The target is a phage protein.

Target sequence: MARTSIELITGYTKAGKPQTKKYLAKPSLSLFDTIQGSKLSTRLTKAFRQPDFDELSQEQYEKLSETEQKEYQAKIEEYQEQVAQQFDVLDEVTTFVAEGFDNQFTSEELQKGIPAGPEGLNTLVTVLEKLIAGDVDDTKKFVNEQKK

Starting binder: QDLPYISREEVEKIVKKYLEENAPEEMKSDSGAARFRLFITYNFFVNALHLIELRRFLRRQRRRRQ

Here is the predicted structure of the unmutated complex.
């Protein structure tokens, strides 16, 4: 079975081409690591759920009283804080992944080495899932062998 | 700067179109892993872009009151 790998941007050439380095994860994670990774996956789901925020059009907002307008503005500020919490969870995820790669790179180097946009975030979540699934698959295999 | 306000629904359409163009295989996949990755990616960008629009809305309201 191939070990989980990640390719990170480590710098750029004068022409602006990215330079990359490929890293291999630890051969296996402990049960403790698998539990922590699973908890992080749950926290990602919670942090990224849609906000409970009923958006108003400009016309609807203008019909509100001054008190109601202040309340709506406060709801927007609460939403801003919720989005900020998503960044905190992602920092923890990148720390976990760096540890899964035996700290061959730091959380900061990981965040800098992943391309911006959907491809980068997708790569990070894919690596997290592969790190967790490796130990889960081994457990299922062991259980199935006992049933025989 | 008078860019029109973009609703959350419009932001969702923009992000969905972007993902269809840049991750078409994942958009069509029924696997639980692909769905989880798309859930995180989709909501991250929708929330981030919509937050930017809401902040612009708040700045416009403060200017209009002054």
């Amino acid at each position: 079975m191939a070990r989980t790998s990640i390719e990170l941007i480590t710098g750029y050439t004068k022409a602006g081409k990215p330079q990359t380095k490929k890293y291999l994860a630890k051969p296996s994670l402990s049960l403790f690591d698998t539990i922590q990774g699973s908890k992080l996956s749950t926290r990602l789901t919670k942090a990224f759920r849609q906000p409970d925020f009923d958006e108003l059009s400009q016309e609807q907002y203008e019909k509100l009283s001054e008190t109601e307008q202040k309340e709506y503005q406060a709801k927007i500020e609460e939403y801003q804080e919720q989005v900020a919490q998503q960044f905190d969870v992602l920092d923890e995820v990148t720390t976990f992944v760096a540890e899964g790669f035996d700290n061959q790179f730091t959380s900061e180097e990981l965040q800098k080495g992943i391309p911006a946009g959907p491809e980068g975030l997708n790569t990070l979540v894919t690596v997290l899932e592969k790190l967790i699934a490796g130990d889960v698959d081994d457990t299922k295999k062991f259980v199935n062998e006992q049933k025989k | 700067q008078d860019l029109p306000y973009i609703s959350r629904e419009e932001v969702e359409k923009i992000v969905k179109k972007y993902l269809e163009e840049n991750a078409p295989e994942e958009m069509k996949s029924d696997s639980g892993a692909a769905r989880f990755r798309l859930f995180i990616t989709y909501n991250f960008f929708v929330n981030a872009l919509h937050l930017i629009e809401l902040r612009r809305f708040l700045r416009r309201q403060r200017r209009r009151r002054q």

All structures and changes in binding described here are computed predictions, not measurements.

## Trial 1

What does Y5I/E12L/E26R do to the binder's first helix and flanking loops?

Result: The variant underperforms the starting design, our reference, in silico. Y5, E12 and E26 hydrogen-bond to target E55, Q50 and N122, respectively. Isoleucine and leucine side chains cannot make such bonds, a possible cause, but the variant cannot be placed reliably.

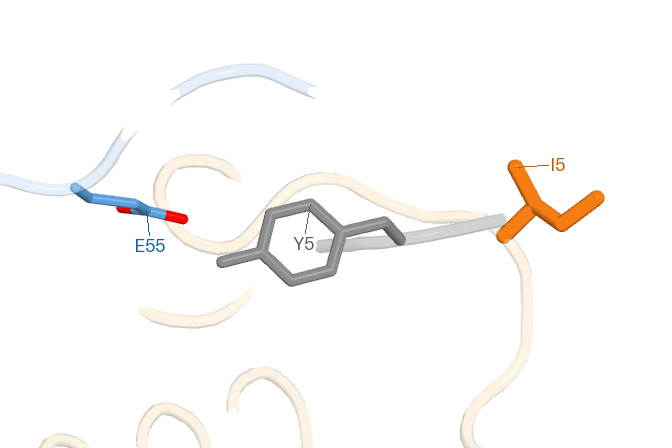
Y5I overlaid on the reference pose near target E55, with the old side chain gray, the new orange and target residues blue. Dashes in these pictures mark polar contacts in a single prediction; the text follows the consensus of the predictions, so the two can differ.

## Trial 2

How does Y18K/R37E/F44P, spanning both helices, fare?

Result: The modelled interface deteriorates, and the pose is uncertain. In the reference, Y18 touches target P118, R37 pairs with target E129, and F44 nestles against target F48, F87, L90 and L121. Charge reversal and a helix-breaking proline are both plausible culprits.

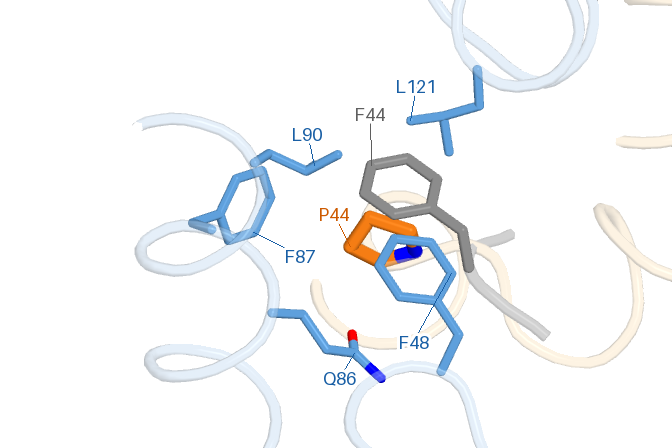
F44P with target F48, F87, L90 and L121.

## Trial 3

What follows from E26K/N47F/L51G, in a loop and the second helix?

Result: Predicted binding is about unchanged, so the reference stays. K26 touches target N122 without the former hydrogen bond. F47 spreads across target F48 through P51, Y79, Q82 and Q86, while glycine gives up most of L51's packing on target Y79, Q80 and V83. Gains and losses may cancel.

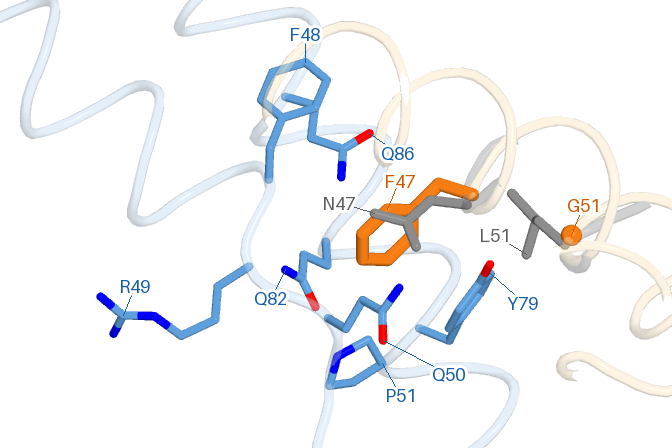
N47F/L51G with target F48, Q50, Y79 and Q86.

## Trial 4

What happens with Y5E/I6L/E12P, near the N-terminus?

Result: It is predicted to destabilize the complex, and no dependable pose emerges. Glutamate replaces the tyrosine that bonds to target E55 and might repel that residue, while proline could distort the first helix. I6 has little contact to lose.

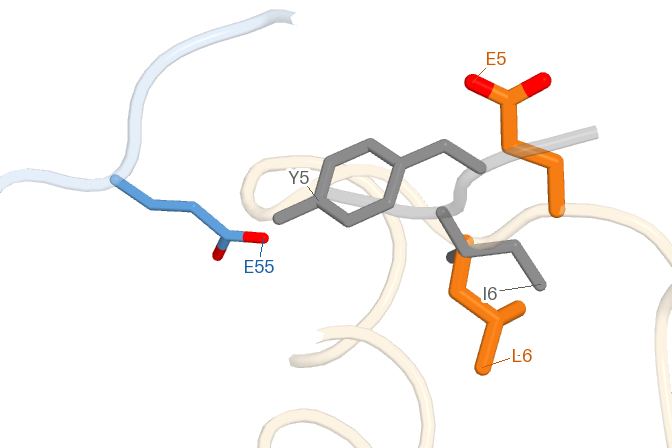
Y5E/I6L beside target E55.

## Trial 5

What does H50F, midway along the second helix, change?

Result: It far outperforms the reference in silico and takes its place. Histidine touches target F53 and hydrogen-bonds to target E55; phenylalanine lacks that bond but packs against both, plus target Y79. A nonpolar ring probably suits these aromatic neighbours better. Elsewhere, binder P24 gains contact with target P118, E119 and N122.

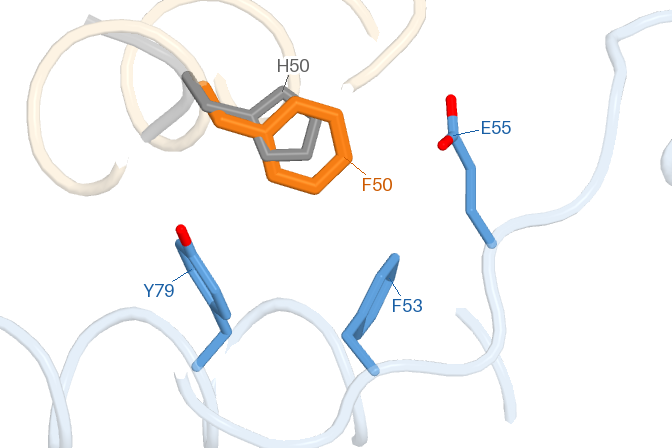
H50F with target F53, E55 and Y79.

## Trial 6

How does the complex respond to E26P/L54D/L58F, in a loop and the second helix?

Result: The modelled interface deteriorates sharply, leaving no trustworthy pose. Proline cannot repeat E26's hydrogen bond to target N122. Both original leucines rest on target I76, and L54 also meets target F53 and Y79, hydrophobic surroundings where aspartate is probably costly.

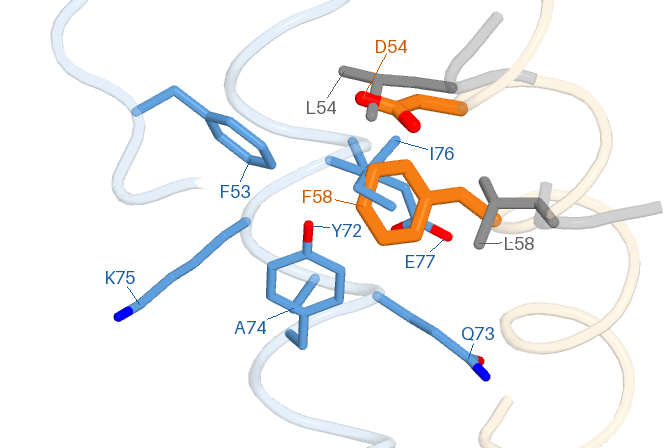
L54D/L58F overlaid on the reference pose near target F53, Q73 and I76.

## Trial 7

What is the effect of F57V, late in the second helix?

Result: The replacement is predicted to be harmful. Phenylalanine lies against target Y61, Y72 and I76, whereas valine only grazes target Q58. Being hydrophobic is apparently insufficient without the ring's reach.

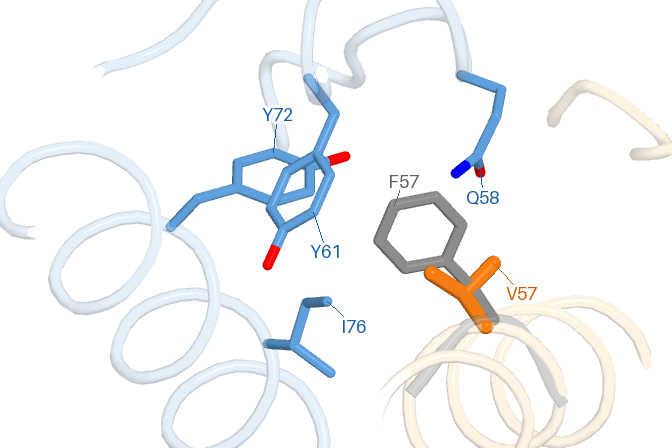
F57V with target Q58, Y61, Y72 and I76.

## Trial 8

Where does E12Q/Y42H/F45Y, across both helices, lead?

Result: The modelled interface improves, making this the reference. Q12 hydrogen-bonds to target Q50, which E12 only brushes in the preceding model. Position 42 remains marginal, and Y45 keeps phenylalanine's packing on target G117 and P118. The added bond may help, but no replacement is tested alone.

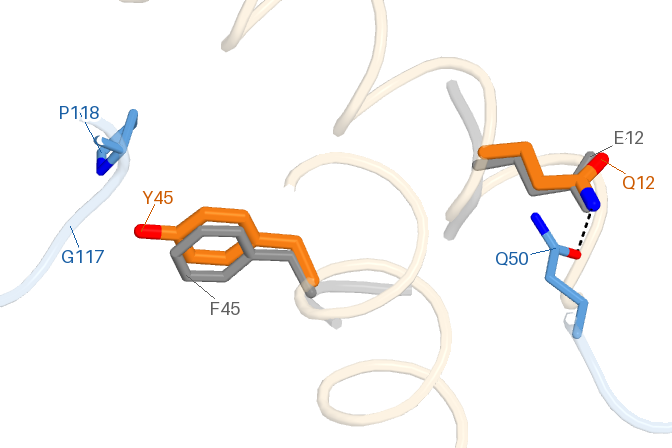
E12Q/F45Y with target Q50, G117 and P118.

## Trial 9

What comes of V46E/F50M/L51I, all in the second helix?

Result: It underperforms badly in silico, and its placement is unresolved. The changes put a charge where V46 meets target Q50, remove the ring beside target F53 and Y79, and alter the branching next to target V83. Any of these could disturb packing.

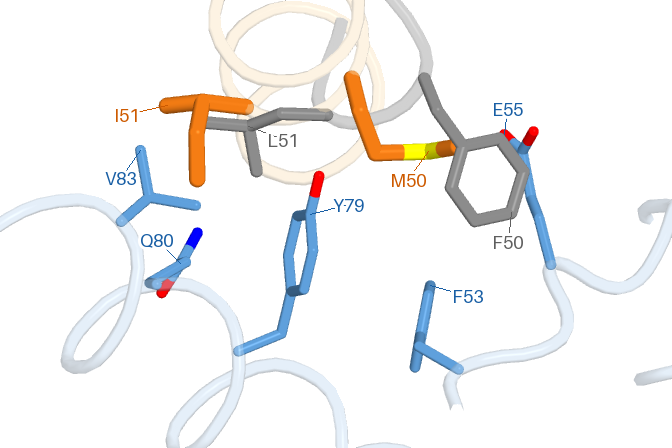
F50M/L51I with target F53, Y79 and V83.

## Trial 10

How does Y5A/R37K/F57R, in the opening loop and second helix, compare?

Result: The combination is predicted to destabilize the complex. A5 loses target E55. K37 still hydrogen-bonds to target T126 but lacks arginine's links to target N122 and E129. R57 leaves target Y61 and Y72 for a salt bridge with target E55, which apparently cannot offset the combined losses.

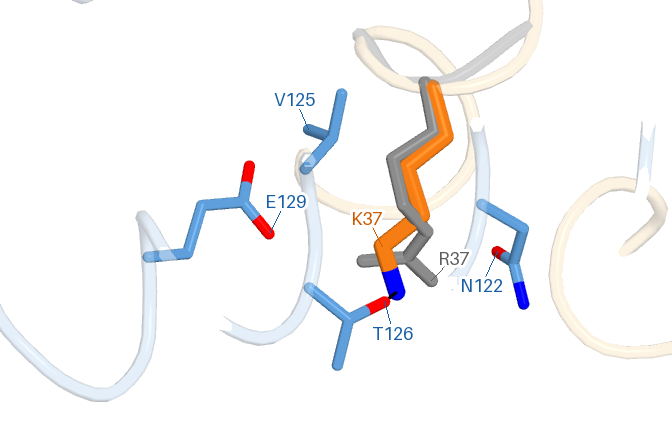
R37K with target N122, V125, T126 and E129.

## Trial 11

What does E26D/A48T/R55L do in the connecting loop and second helix?

Result: It is predicted to be helpful and becomes the reference. The shorter D26 keeps the hydrogen bond to target N122, T48 newly skims target Q86, and L55 skims target Q80 as arginine does. These small differences do not explain the gain.

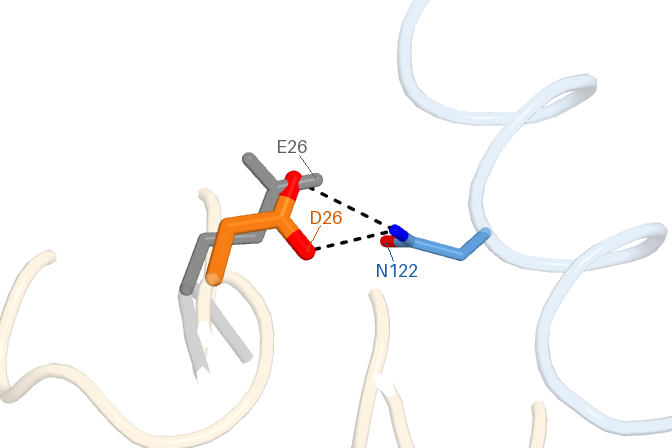
E26D beside target N122.

## Trial 12

Does S7T, in the opening loop, matter?

Result: The replacement is predicted to be harmless but no improvement, and is not kept. Threonine's extra methyl group fits with fuller contact against target E55, which serine scarcely reaches, yet this seems to count for little.

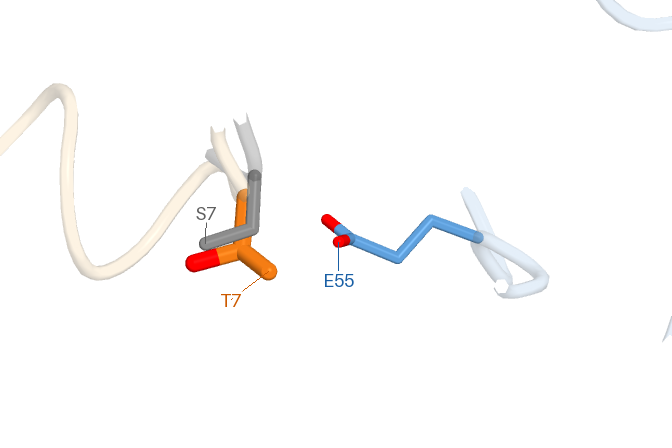
S7T beside target E55.

## Trial 13

What happens when Y18M/D26H/L54W alters both helices and their connecting loop?

Result: The modelled interface deteriorates greatly, with no reliable pose. Y18's packing on target P118 and D26's bond to target N122 are both at stake, and tryptophan may be too bulky for leucine's place among target F53, I76 and Y79.

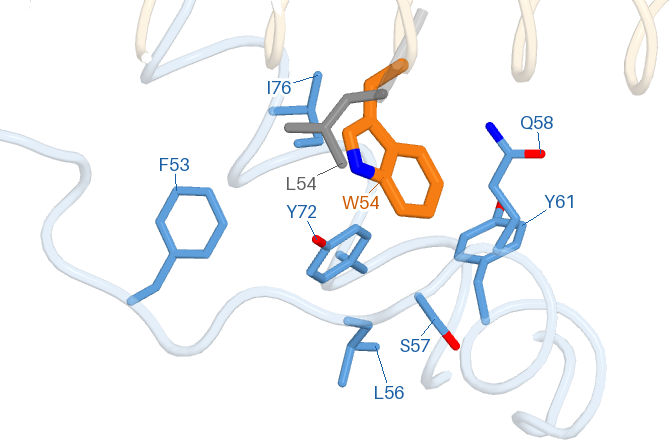
L54W with target F53, Y61, Y72 and I76.

## Trial 14

And what about L54Y alone, in the second helix?

Result: It is predicted to be very harmful. Tyrosine hydrogen-bonds to target Y72 and still touches target I76, but loses target F53 and Y79. Together with the aspartate and tryptophan variants, this suggests a site suited to a compact, nonpolar side chain.

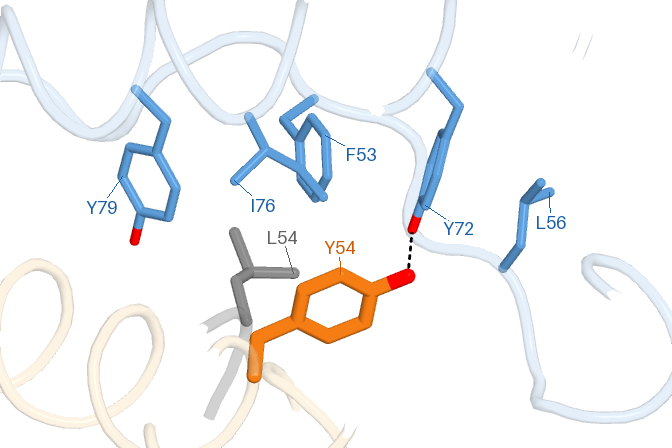
L54Y with target F53, Y72, I76 and Y79.

## Trial 15

What if Q12E/Y45F/F50H restores three starting residues in the helices?

Result: The variant underperforms in silico. E12 loses the bond to target Q50, while F45 preserves contact with target G117 and P118. H50 hydrogen-bonds to target E55 and Y79 but no longer packs against target F53. This agrees with trial 5, where nonpolar packing appears to outweigh hydrogen bonding.

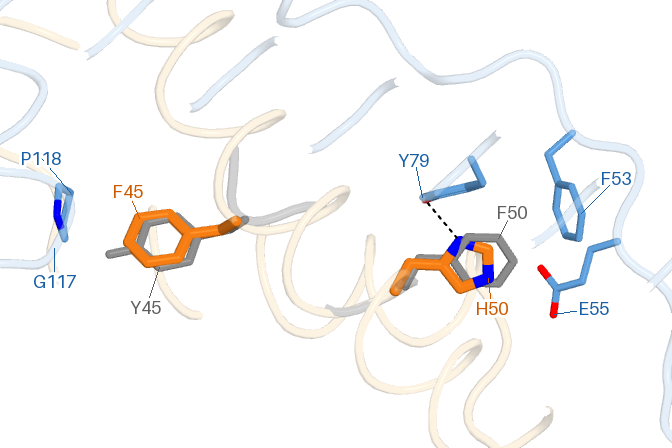
Y45F/F50H with target F53, E55, Y79 and P118.

## Trial 16

How does S7K/F36T/F39Q, in the opening loop and second helix, turn out?

Result: The modelled interface holds about level, and the reference stands. K7 gains packing on target E55. T36 gives up target L44 and V125, and Q39 gives up target T45 and F48. The two rings may be dispensable, unless gains elsewhere mask their loss.

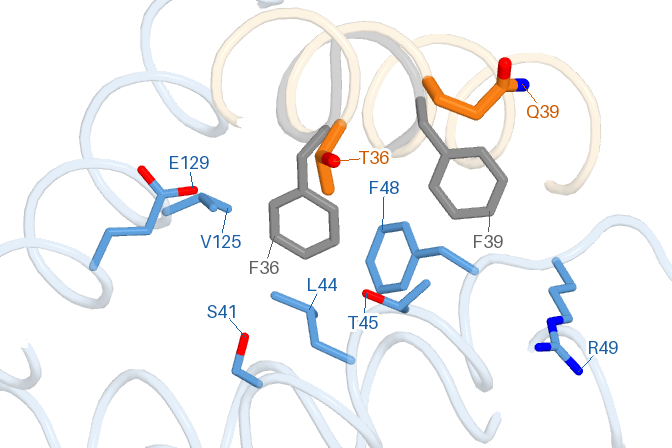
F36T/F39Q with target L44, T45, F48 and V125.

## Trial 17

What follows from Y5R/Q12S/Y45Q, in the opening loop and both helices?

Result: The set is predicted to be harmful. R5 forms a salt bridge with target E55 and bonds to the backbone of target L56. However, the short S12 loses target Q50, and Q45 hardly reaches target G117 and P118. These losses may outweigh the new charge pair.

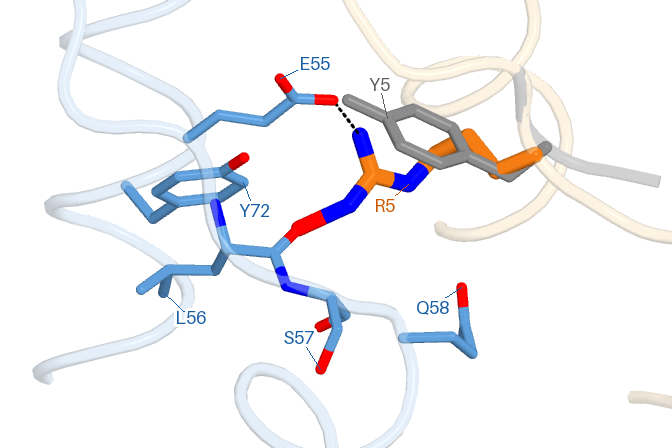
Y5R with target E55 and L56.

## Trial 18

What does S7E/N22E/P24G do in and around the first helix?

Result: It is predicted to destabilize the complex. E7 packs against target E55, but E22 loses a faint contact with target P118, and G24 loses proline's hold on target P118, E119 and N122. Binder D26 and M27 also lose target N122, suggesting that glycine loosens the loop.

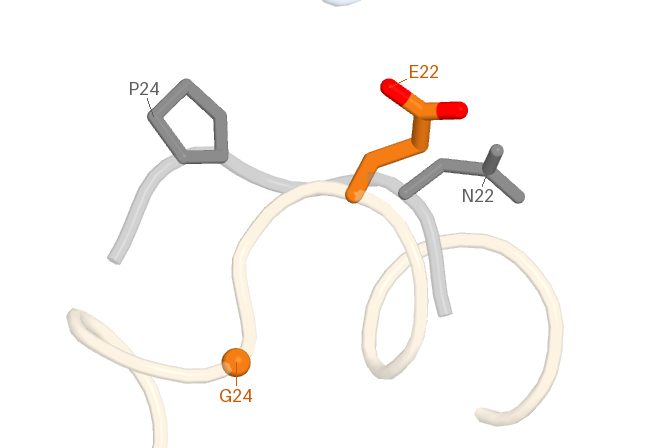
N22E/P24G, with the old binder overlaid on the new pose and no target residue close enough to draw.

## Trial 19

How does P24A/R35Q/L58F, in the connecting loop and second helix, perform?

Result: The modelled interface deteriorates. Alanine, like glycine, loses P24's contacts. Position 35 has no lasting contact either way, and F58 keeps target Q73 but loses target I76. Either packing loss could be responsible.

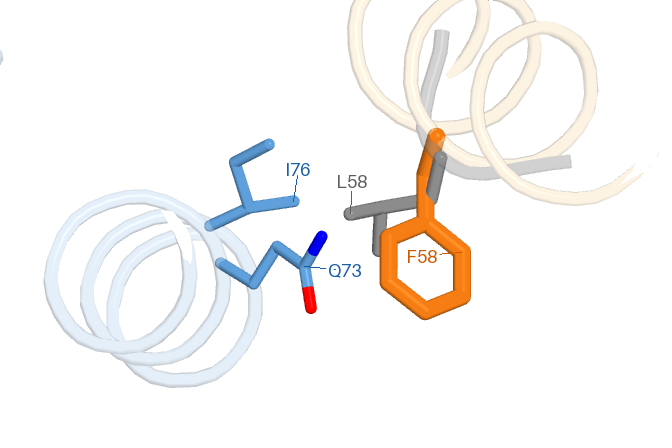
L58F with target Q73 and I76.

## What the predictions favor

The best design comes from trial 11. It carries E12Q/E26D/Y42H/F45Y/A48T/H50F/R55L and far outperforms the start in silico, with a confidently modelled interface.

Final binder: QDLPYISREEVQKIVKKYLEENAPEDMKSDSGAARFRLFITHNFYVNTLFLIELLRFLRRQRRRRQ

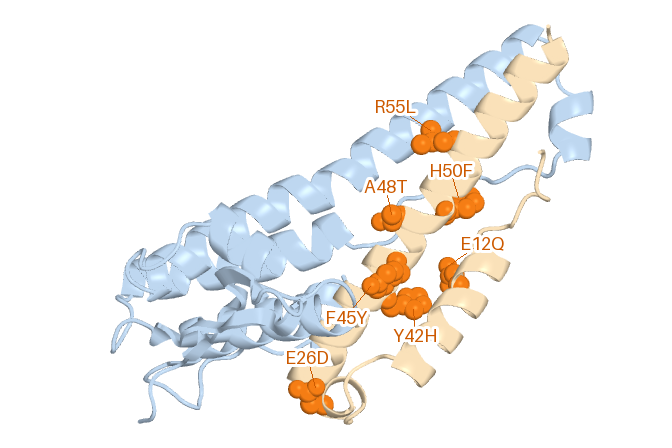
The final complex, with the target pale blue, the binder pale orange and side chains that differ from the start as orange spheres.

The predictions favor a second helix that lays nonpolar side chains along target F53, Y61, Y72, I76 and Y79. Single replacements give the clearest evidence: phenylalanine at binder position 50, leucine at 54 and a large ring at 57.

Support for the rest comes from combined replacements and modelled contacts. It favors binder F44 against target F48, F87 and L121, and both P24 and an aromatic residue at 45 near target P118. Polar partners complete the interface: binder Y5 with target E55, Q12 with target Q50, D26 with target N122, and R37 with target E129. Binder positions 7, 36 and 39 appear more tolerant.

The models argue against bulk or charge at binder position 54, shrinking 24 or 57, placing proline within the helices, and trading well-fitted packing for a hydrogen bond or salt bridge.